Nanobody designs against a RelE/ParE family toxin

The target was a type II toxin-antitoxin system RelE/ParE family toxin from Micrococcaceae, possibly a single domain of it: MSGYTPLLTEAALRALAGLSPRTAGPLLAFVCGSLAGDPRHRSHQLRGELADCRSARRGDYRVLIVLDEESRTMSVADISPRTTVYRTSQRCG

The starting binder was this nanobody, numbered sequentially along its chain: DVQLVESGGGSVQAGGSLRLSCAASGRTSSAFLMAWFRQAPGKEREFVVAIFWRSGSTSYADSVKGRFTISVDNAKDTVYLQMNSLKPEDTAVYYCAALAPGGSDDLYGFYWGLGTQVTVSS

Predicted structure:
């Protein structure tokens, strides 16, 4: 079995719940499907204080993830509009 | 944990209808959403529809919008997928999924059923 098991944080769930259903469905499909299936090719590592995170783009949205290679899990830490500016004090999960 | 059991699959001619059921058990009241996915041989798993538990809102894949309808019977903890105007392209194993708490943390995970086969012949 290739790929990673997707998990969502409470913050990511709240973000998903705040989106219109038309937006949320495709993002969920992306998270559960192609992103979880090959997250290293479909995301890039962030810099600086967010270096524990990887970022993936789907349309106008950005999905922040953290990979755990030992458990083969992909934790979704945030879902936000692509234009969101991350605070320097934020940390991925 | 949440356990999911699909039923209602089968063979039908194009243009026909089927109704899938997904019986949920365990900690079903804490689910964030329920969804149907499908996977045809040699293809990646594809999103079909989701229903968000608190709002009742639904989101359909474009390929099924207008033909498929998701519904819930809260008394039976059962989710249904009414599939009308079926096409050969709808042939797949259909999986019920729940996004629900994984136990001790603020983390939510997906719980999957074993799937039910739908075959649509032309």
């Amino acid at each position: 079995m290739s790929g990673y098991t997707p998990l969502l944080t409470e913050a990511a769930l709240r973000a998903l719940a705040g989106l219109s259903p038309r937006t949320a469905g495709p993002l969920l499909a992306f998270v559960c499907g192609s992103l979880a299936g090959d997250p290293r090719h479909r995301s890039h590592q962030l810099r600086g204080e967010l270096a524990d995170c990887r970022s993936a783009r789907r349309g106008d949205y950005r999905v922040l993830i953290v990979l755990d290679e030992e458990s083969r899990t992909m934790s979704v830490a945030d879902i936000s509009p692509r234009t969101t500016v991350y605070r320097t004090s934020q940390r991925c999960g | 944990d949440v356990q999911l059991v699909e039923s209602g699959g089968g063979s039908v001619q194009a243009g026909g209808s089927l109704r899938l059921s997904c019986a949920a058990s365990g900690r079903t009241s804490s689910a964030f959403l329920m969804a149907w996915f499908r996977q045809a041989p040699g293809k990646e798993r594809e999103f079909v529809v989701a229903i968000f538990w608190r709002s009742g809102s639904t989101s359909y894949a474009d390929s099924v919008k207008g033909r498929f309808t998701i519904s819930v019977d809260n008394a039976k903890d059962t989710v249904y997928l009414q599939m009308n105007s079926l096409k050969p392209e709808d042939t797949a194993v259909y999986y019920c999924a729940a996004l629900a708490p994984g136990g001790s943390d603020d983390l939510y995970g997906f719980y999957w059923g074993l799937g039910t086969q739908v075959t649509v012949s032309s």

All structures and changes in binding described here were computed, and none was measured.

Design 1. Introducing L33V/T58I/S59R was predicted to weaken binding relative to the starting nanobody, the initial working design. In CDR1, L33 had packed on target L28. In CDR2, S59 had hydrogen-bonded to the backbone of target P21, which T58 only grazed. The variant could not be placed reliably, so its contacts were unknown. Valine may have been too short, or arginine too bulky for the serine's position.

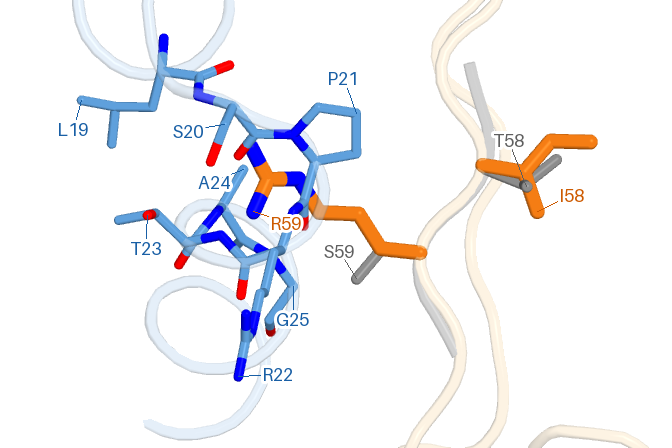
S59R and T58I overlaid on the earlier pose near target P21, A24 and G25, with old side chains gray, new ones orange and target residues blue. In every panel, a dashed line is a polar contact in that particular model; only those that persist from model to model count as bonds in the text.

Design 2. With F52L/T58S/L99F in place, the binder was predicted to underperform the working design. F52 in CDR2 had rested on target A24, and L99 in CDR3 on target L8 and L13. No dependable model of the complex emerged. Both sites stayed hydrophobic, which suggested that shape mattered as well, although the T58S change could also have contributed.

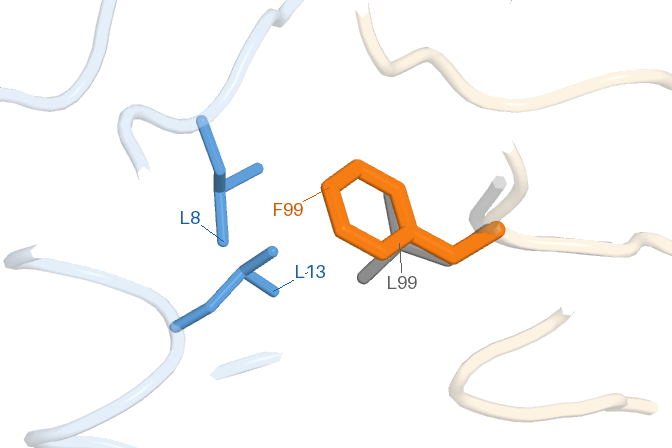
L99F overlaid on the earlier pose beside target L8 and L13.

Design 3. The affinity prediction for S57Y/T58V/Y108R/F110I was a decline from the working design, with no trustworthy binding mode. S57 had packed on target P21. In CDR3, Y108 had lain against target L13 while hydrogen-bonding backbone to backbone with target L8, and F110 had covered target P6 and C32. Removing both rings plausibly cost nonpolar packing.

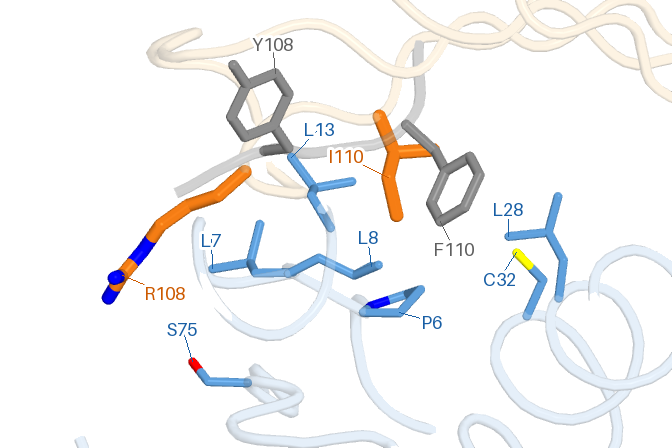
F110I and Y108R overlaid on the earlier pose near target P6, L8, L13 and C32.

Design 4. In the L99N/D106F variant, predicted recognition of the target was poorer than in the working design, and the binder's placement was uncertain. Asparagine put a polar amide where L99 had met target L8 and L13, probably a poor match. D106 had bonded to target E10 through its backbone, which phenylalanine could in principle also do.

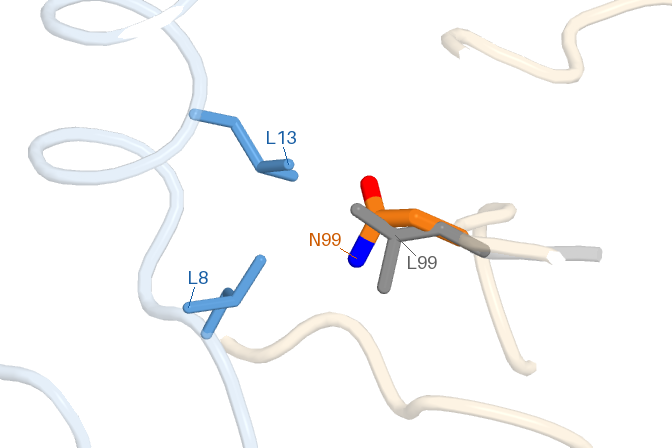
L99N beside target L8 and L13.

Design 5. When F52Y/D106R/Y108D was introduced, binding was predicted to weaken, and no reliable complex was obtained. Tyrosine added a hydroxyl to the ring that had touched target A24, while aspartate replaced the ring on target L13. Burying polar groups is costly without partners, a possible explanation here. D106R also reversed the charge of the residue bonded to target E10's backbone.

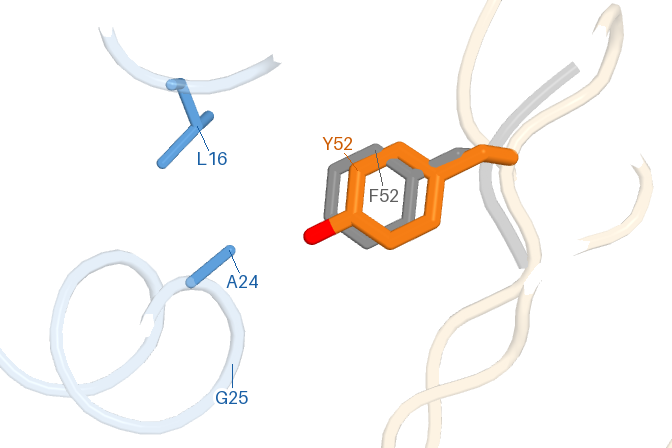
F52Y overlaid on the earlier pose near target L16, A24 and G25.

Design 6. Carrying L99F/Y108R, the binder was expected to fall short of the working design. Both original side chains had packed on target L13, so a larger ring and a positive charge may have disturbed the same nonpolar patch. With the binding mode unresolved, neither change could be singled out.

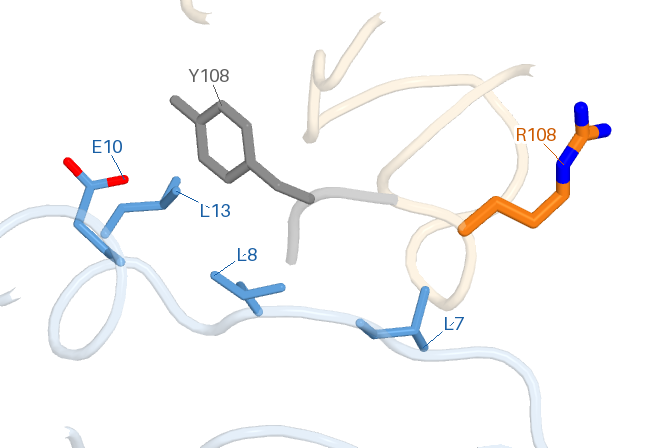
Y108R overlaid on the earlier pose near target L7, L8, E10 and L13.

Design 7. For S57T/L107I, computed affinity declined from the working design, and the pose was unreliable. S57 had lain on target P21, and L107 in CDR3 on target L7 and T9. Threonine and isoleucine both branch next to the backbone, which may have restricted the loops, but the contacts offered no clear explanation.

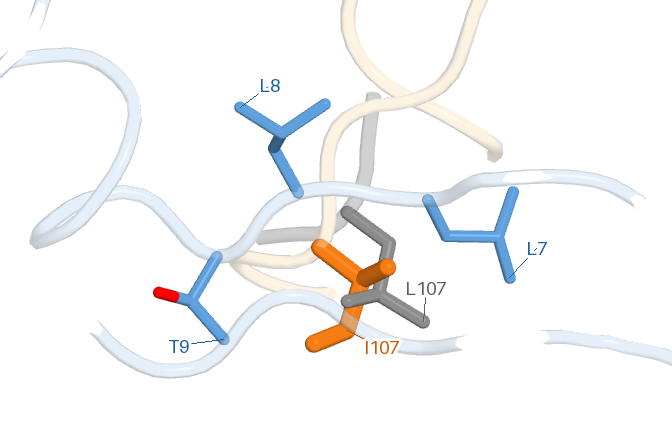
L107I beside target L7, L8 and T9.

Design 8. The L107P/Y108R/F110R variant was predicted to recognize the target less well than the working design, with no credible pose. These positions had run along target P6 through T9. Proline constrains the backbone and might have distorted the neighboring hydrogen bonding to target L8, while the arginines brought charge to sites previously filled by rings.

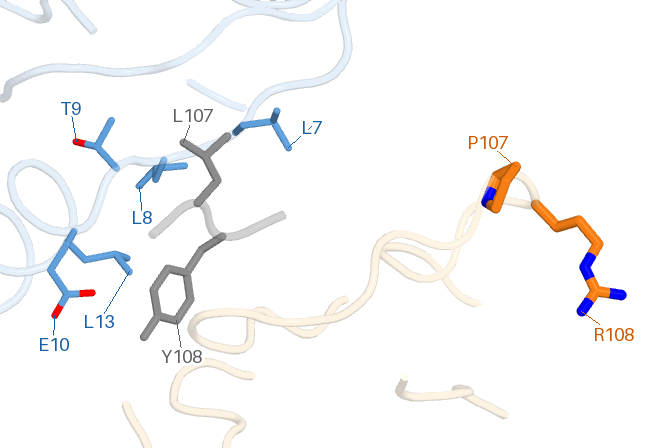
Y108R and L107P overlaid on the earlier pose along target L7 through E10 and L13.

Design 9. Introducing F32A/T58R was predicted to improve binding greatly, and this became the working design. F32 in CDR1 had packed on target L13, L16 and A17, whereas alanine kept only L13. Binder F52 now reached target A17, and binder S59 gained a hydrogen bond to the backbone of target G25. Removing the large ring may have let CDR2 settle closer. R58 merely brushed target P21, as threonine had, but the two changes were never separated.

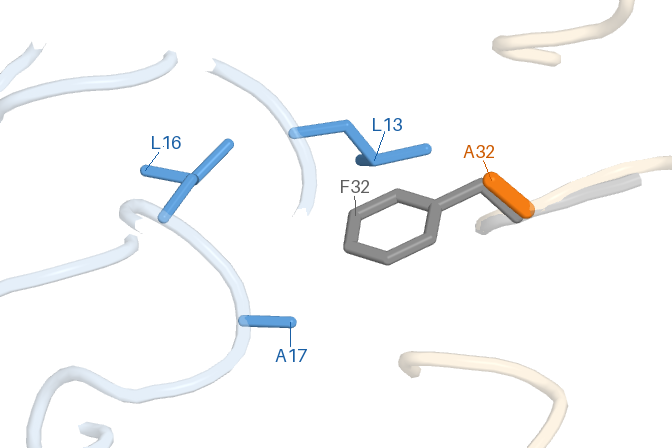
F32A beside target L13, L16 and A17.

Design 10. With S57N/D105V/Y108W in place, the binder roughly matched the working design in the predictions and was not kept. W108 preserved tyrosine's backbone bonding to target L8 and its packing on target E10 and L13, and added a hydrogen bond to E10. N57 sat more firmly on target P21, while position 105 still had no lasting contact. The extra interactions brought no clear net gain.

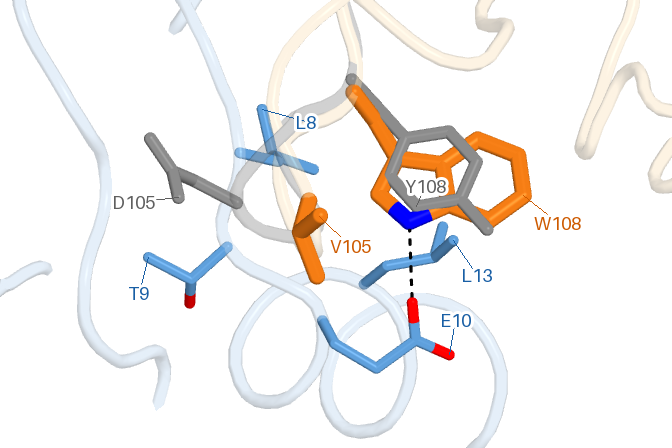
Y108W and D105V near target L8, T9, E10 and L13.

Design 11. Predicted affinity for S57N/G102N/Y108W was an improvement, making this the new working design. W108 again hydrogen-bonded to target E10 and now also packed on target L8. In CDR3, N102 reached target L7, where glycine had made no steady contact, while N57 lost serine's light touch on target P21. Compared with design 10, this variant had G102N and retained D105, so the advantage probably involved one or both of those differences.

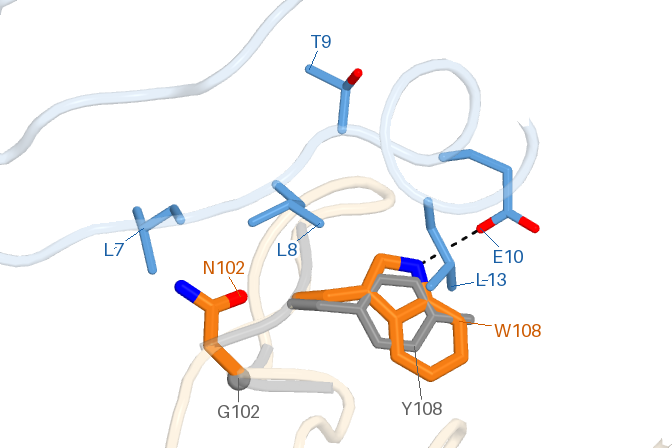
Y108W and G102N along target L7 through E10 and L13.

Design 12. In the G103R/S104R/D105V variant, modelled recognition was about equal to that of the working design, which was retained. None of these CDR3 positions had contacted the target consistently, and afterward only V105 skimmed target L7. Elsewhere, binder N57 gained packing on target P21, and binder L107 on target L7 and L8. Binder F37, N102 and W112 lost their contacts with target A29, L7 and C32, respectively, so gains and losses may have canceled.

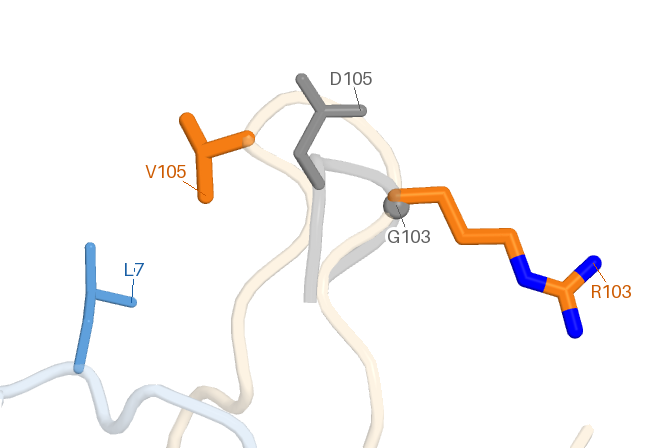
D105V and G103R near target L7, with the old binder overlaid on the new pose.

Design 13. When F52D/S59F/L107W/W108V was introduced, predicted binding weakened sharply and no dependable pose remained. F52 had covered target L16, A17 and A24, an unlikely home for aspartate. S59F removed the hydroxyl available to target P21's backbone, and L107W added bulk at target T9. Valine probably could not replace W108's broad packing on target L8, E10 and L13.

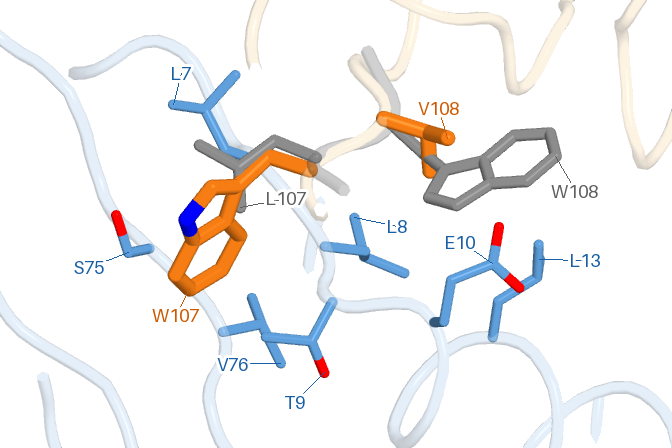
W108V and L107W near target L7 through E10 and L13.

Design 14. With L99D/L107I/G109R/F110Y, the binder was predicted to perform far below the working design, and its position could not be established. F110 had nestled among target P6, L8, L28 and C32, and L99 had lightly touched target L8 and L13. A hydroxyl and a carboxylate may both have been unwelcome there. Arginine also added bulk where G109 had grazed target P6 and L7, and L107I reshaped the side chain on target T9.

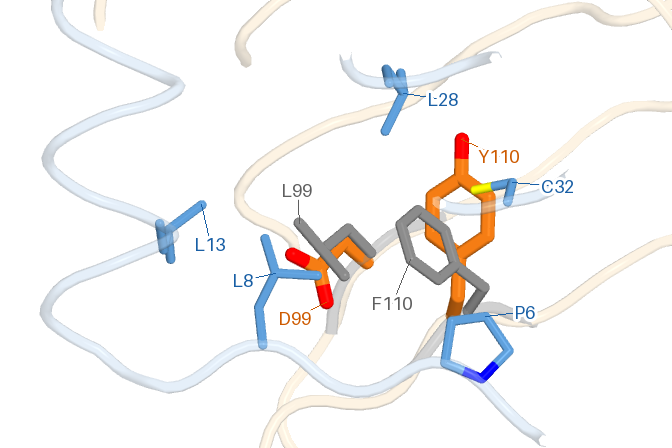
F110Y and L99D overlaid on the earlier pose among target P6, L8, L13, L28 and C32.

Design 15. The affinity prediction for L99V/F110V was a steep decline from the working design. V110 kept target P6 and C32 but lost target L8 and L28, and V99 only brushed target L13 and L28. Framework F47 of the binder also left target L28, gaining target P26, and binder N102 lost target L7. The smaller side chains apparently underfilled the hydrophobic center of the interface.

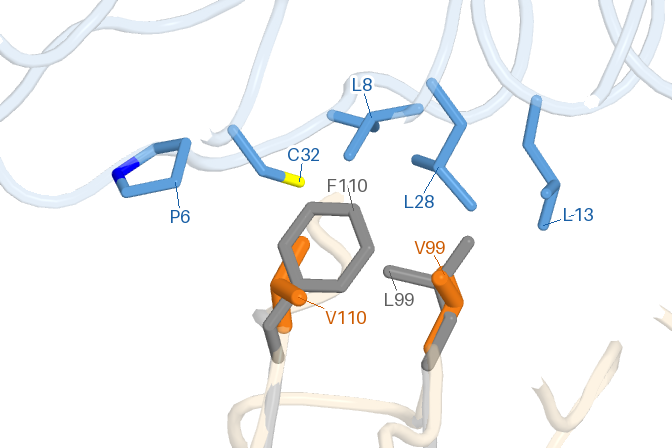
F110V and L99V among target P6, L8, L13, L28 and C32.

Design 16. In the L33N/R58F/L99H/L107F variant, computed recognition was much poorer than in the working design, without a convincing pose. L33 had lightly touched target L16 and L28, and L99 target L8 and L13. Even such marginal contacts may have required nonpolar side chains. The new rings near target P21 and T9, at binder positions 58 and 107, could also have interfered.

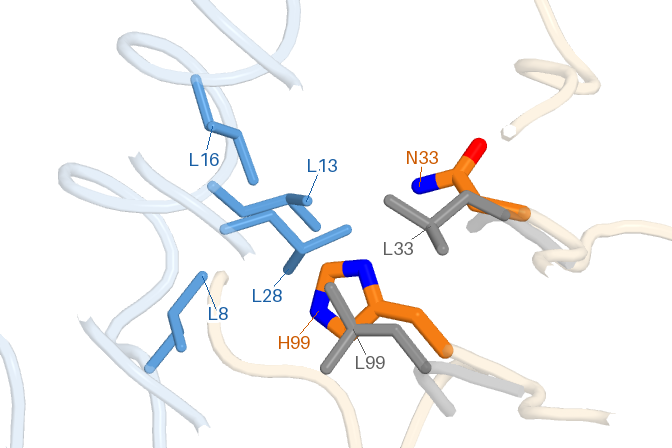
L99H and L33N overlaid on the earlier pose near target L8, L13, L16 and L28.

Design 17. Introducing G103R/D105V/D106G/G109D was predicted to improve binding, and the variant became the working design. D109 packed on target L7, which glycine had only grazed, while G106 gave up the backbone bond to target E10. R103 made no steady contact, and V105 skimmed target L7. The gains and losses elsewhere repeated those of design 12, including L107's wider packing. The advantage therefore seemed to lie in D106G, G109D or keeping S104.

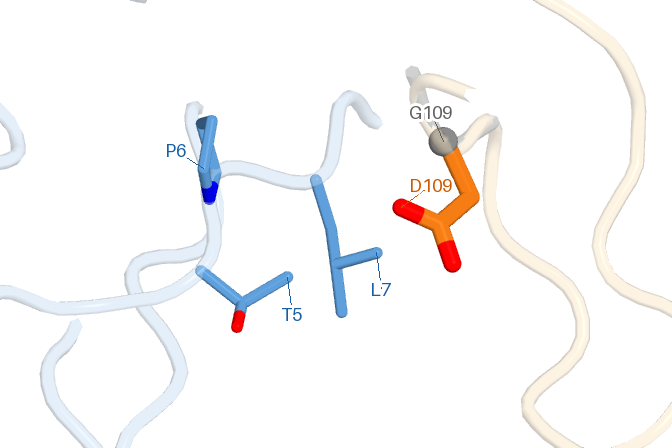
G109D beside target T5, P6 and L7.

Design 18. With F52I/L99E/L107I in place, the binder was expected to fall far short of the working design, and no reliable arrangement was found. Isoleucines replaced F52, which had spanned target L16, A17 and A24, and L107, which had covered target L7, L8 and T9. Their shapes may have fitted poorly, and glutamate brought a charge near target L8 and L13.

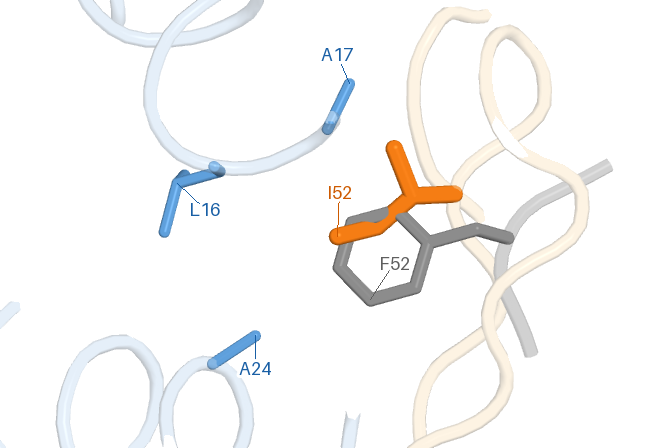
F52I beside target L16, A17 and A24.

Design 19. For A32G/L33Y/F52D/L99V, predicted affinity dropped far below that of the working design, leaving the pose undetermined. Glycine removed the methyl group on target L13, tyrosine may have crowded target L28, and valine shortened the side chain near target L8 and L13. As in design 13, aspartate replaced the ring on target L16, A17 and A24, plausibly a large cost.

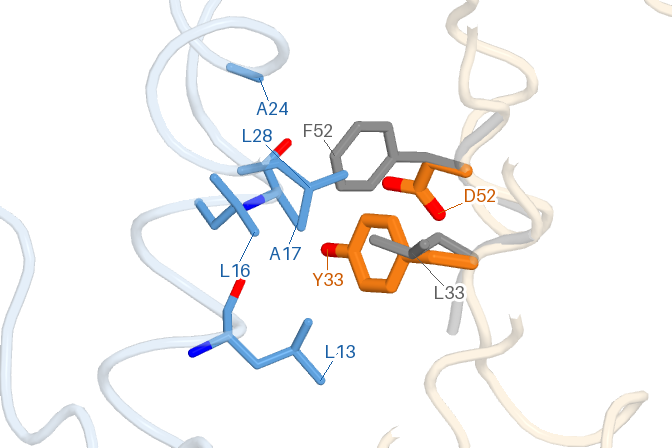
L33Y and F52D overlaid on the earlier pose near target L16, A17, A24 and L28.

The best design overall was design 17, which combined F32A/S57N/T58R/G102N/G103R/D105V/D106G/Y108W/G109D. It had a confidently modelled interface and was predicted to bind far better than the start: DVQLVESGGGSVQAGGSLRLSCAASGRTSSAALMAWFRQAPGKEREFVVAIFWRSGNRSYADSVKGRFTISVDNAKDTVYLQMNSLKPEDTAVYYCAALAPNRSVGLWDFYWGLGTQVTVSS

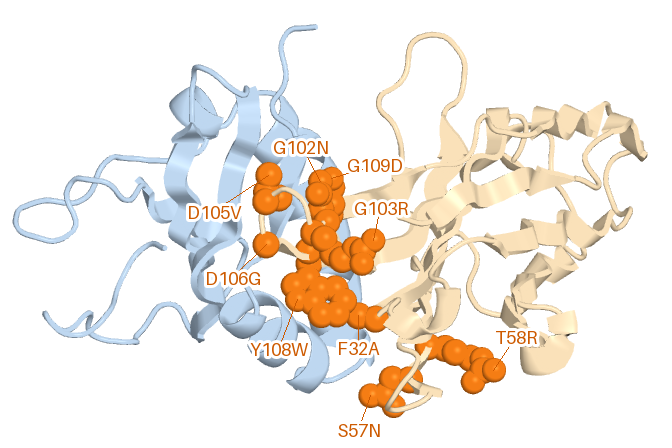
The final complex, with the target pale blue, the binder pale orange and side chains that differ from the start as orange spheres.

The predictions favored a largely hydrophobic interface held by backbone hydrogen bonds. Along target P6 through E10, they favored binder L107, a large aromatic at 108 bonded to the backbone of target L8, and F110 reaching target L28 and C32. Against the target's helices, they favored small A32, leucines at 33 and 99, and F52, with S59 bonding to the backbones of target P21 and G25. Framework F37 and F47, never varied, completed the packing.

Charge was tolerated at peripheral binder positions such as 58 and 103, and as aspartate at 109. The predictions argued against charged or smaller side chains at 52, 99, 108 and 110, against bulk at 59, and against replacing L33 or L107 even with similar residues. Because every design combined several changes, these preferences remained inferences from groups of changes.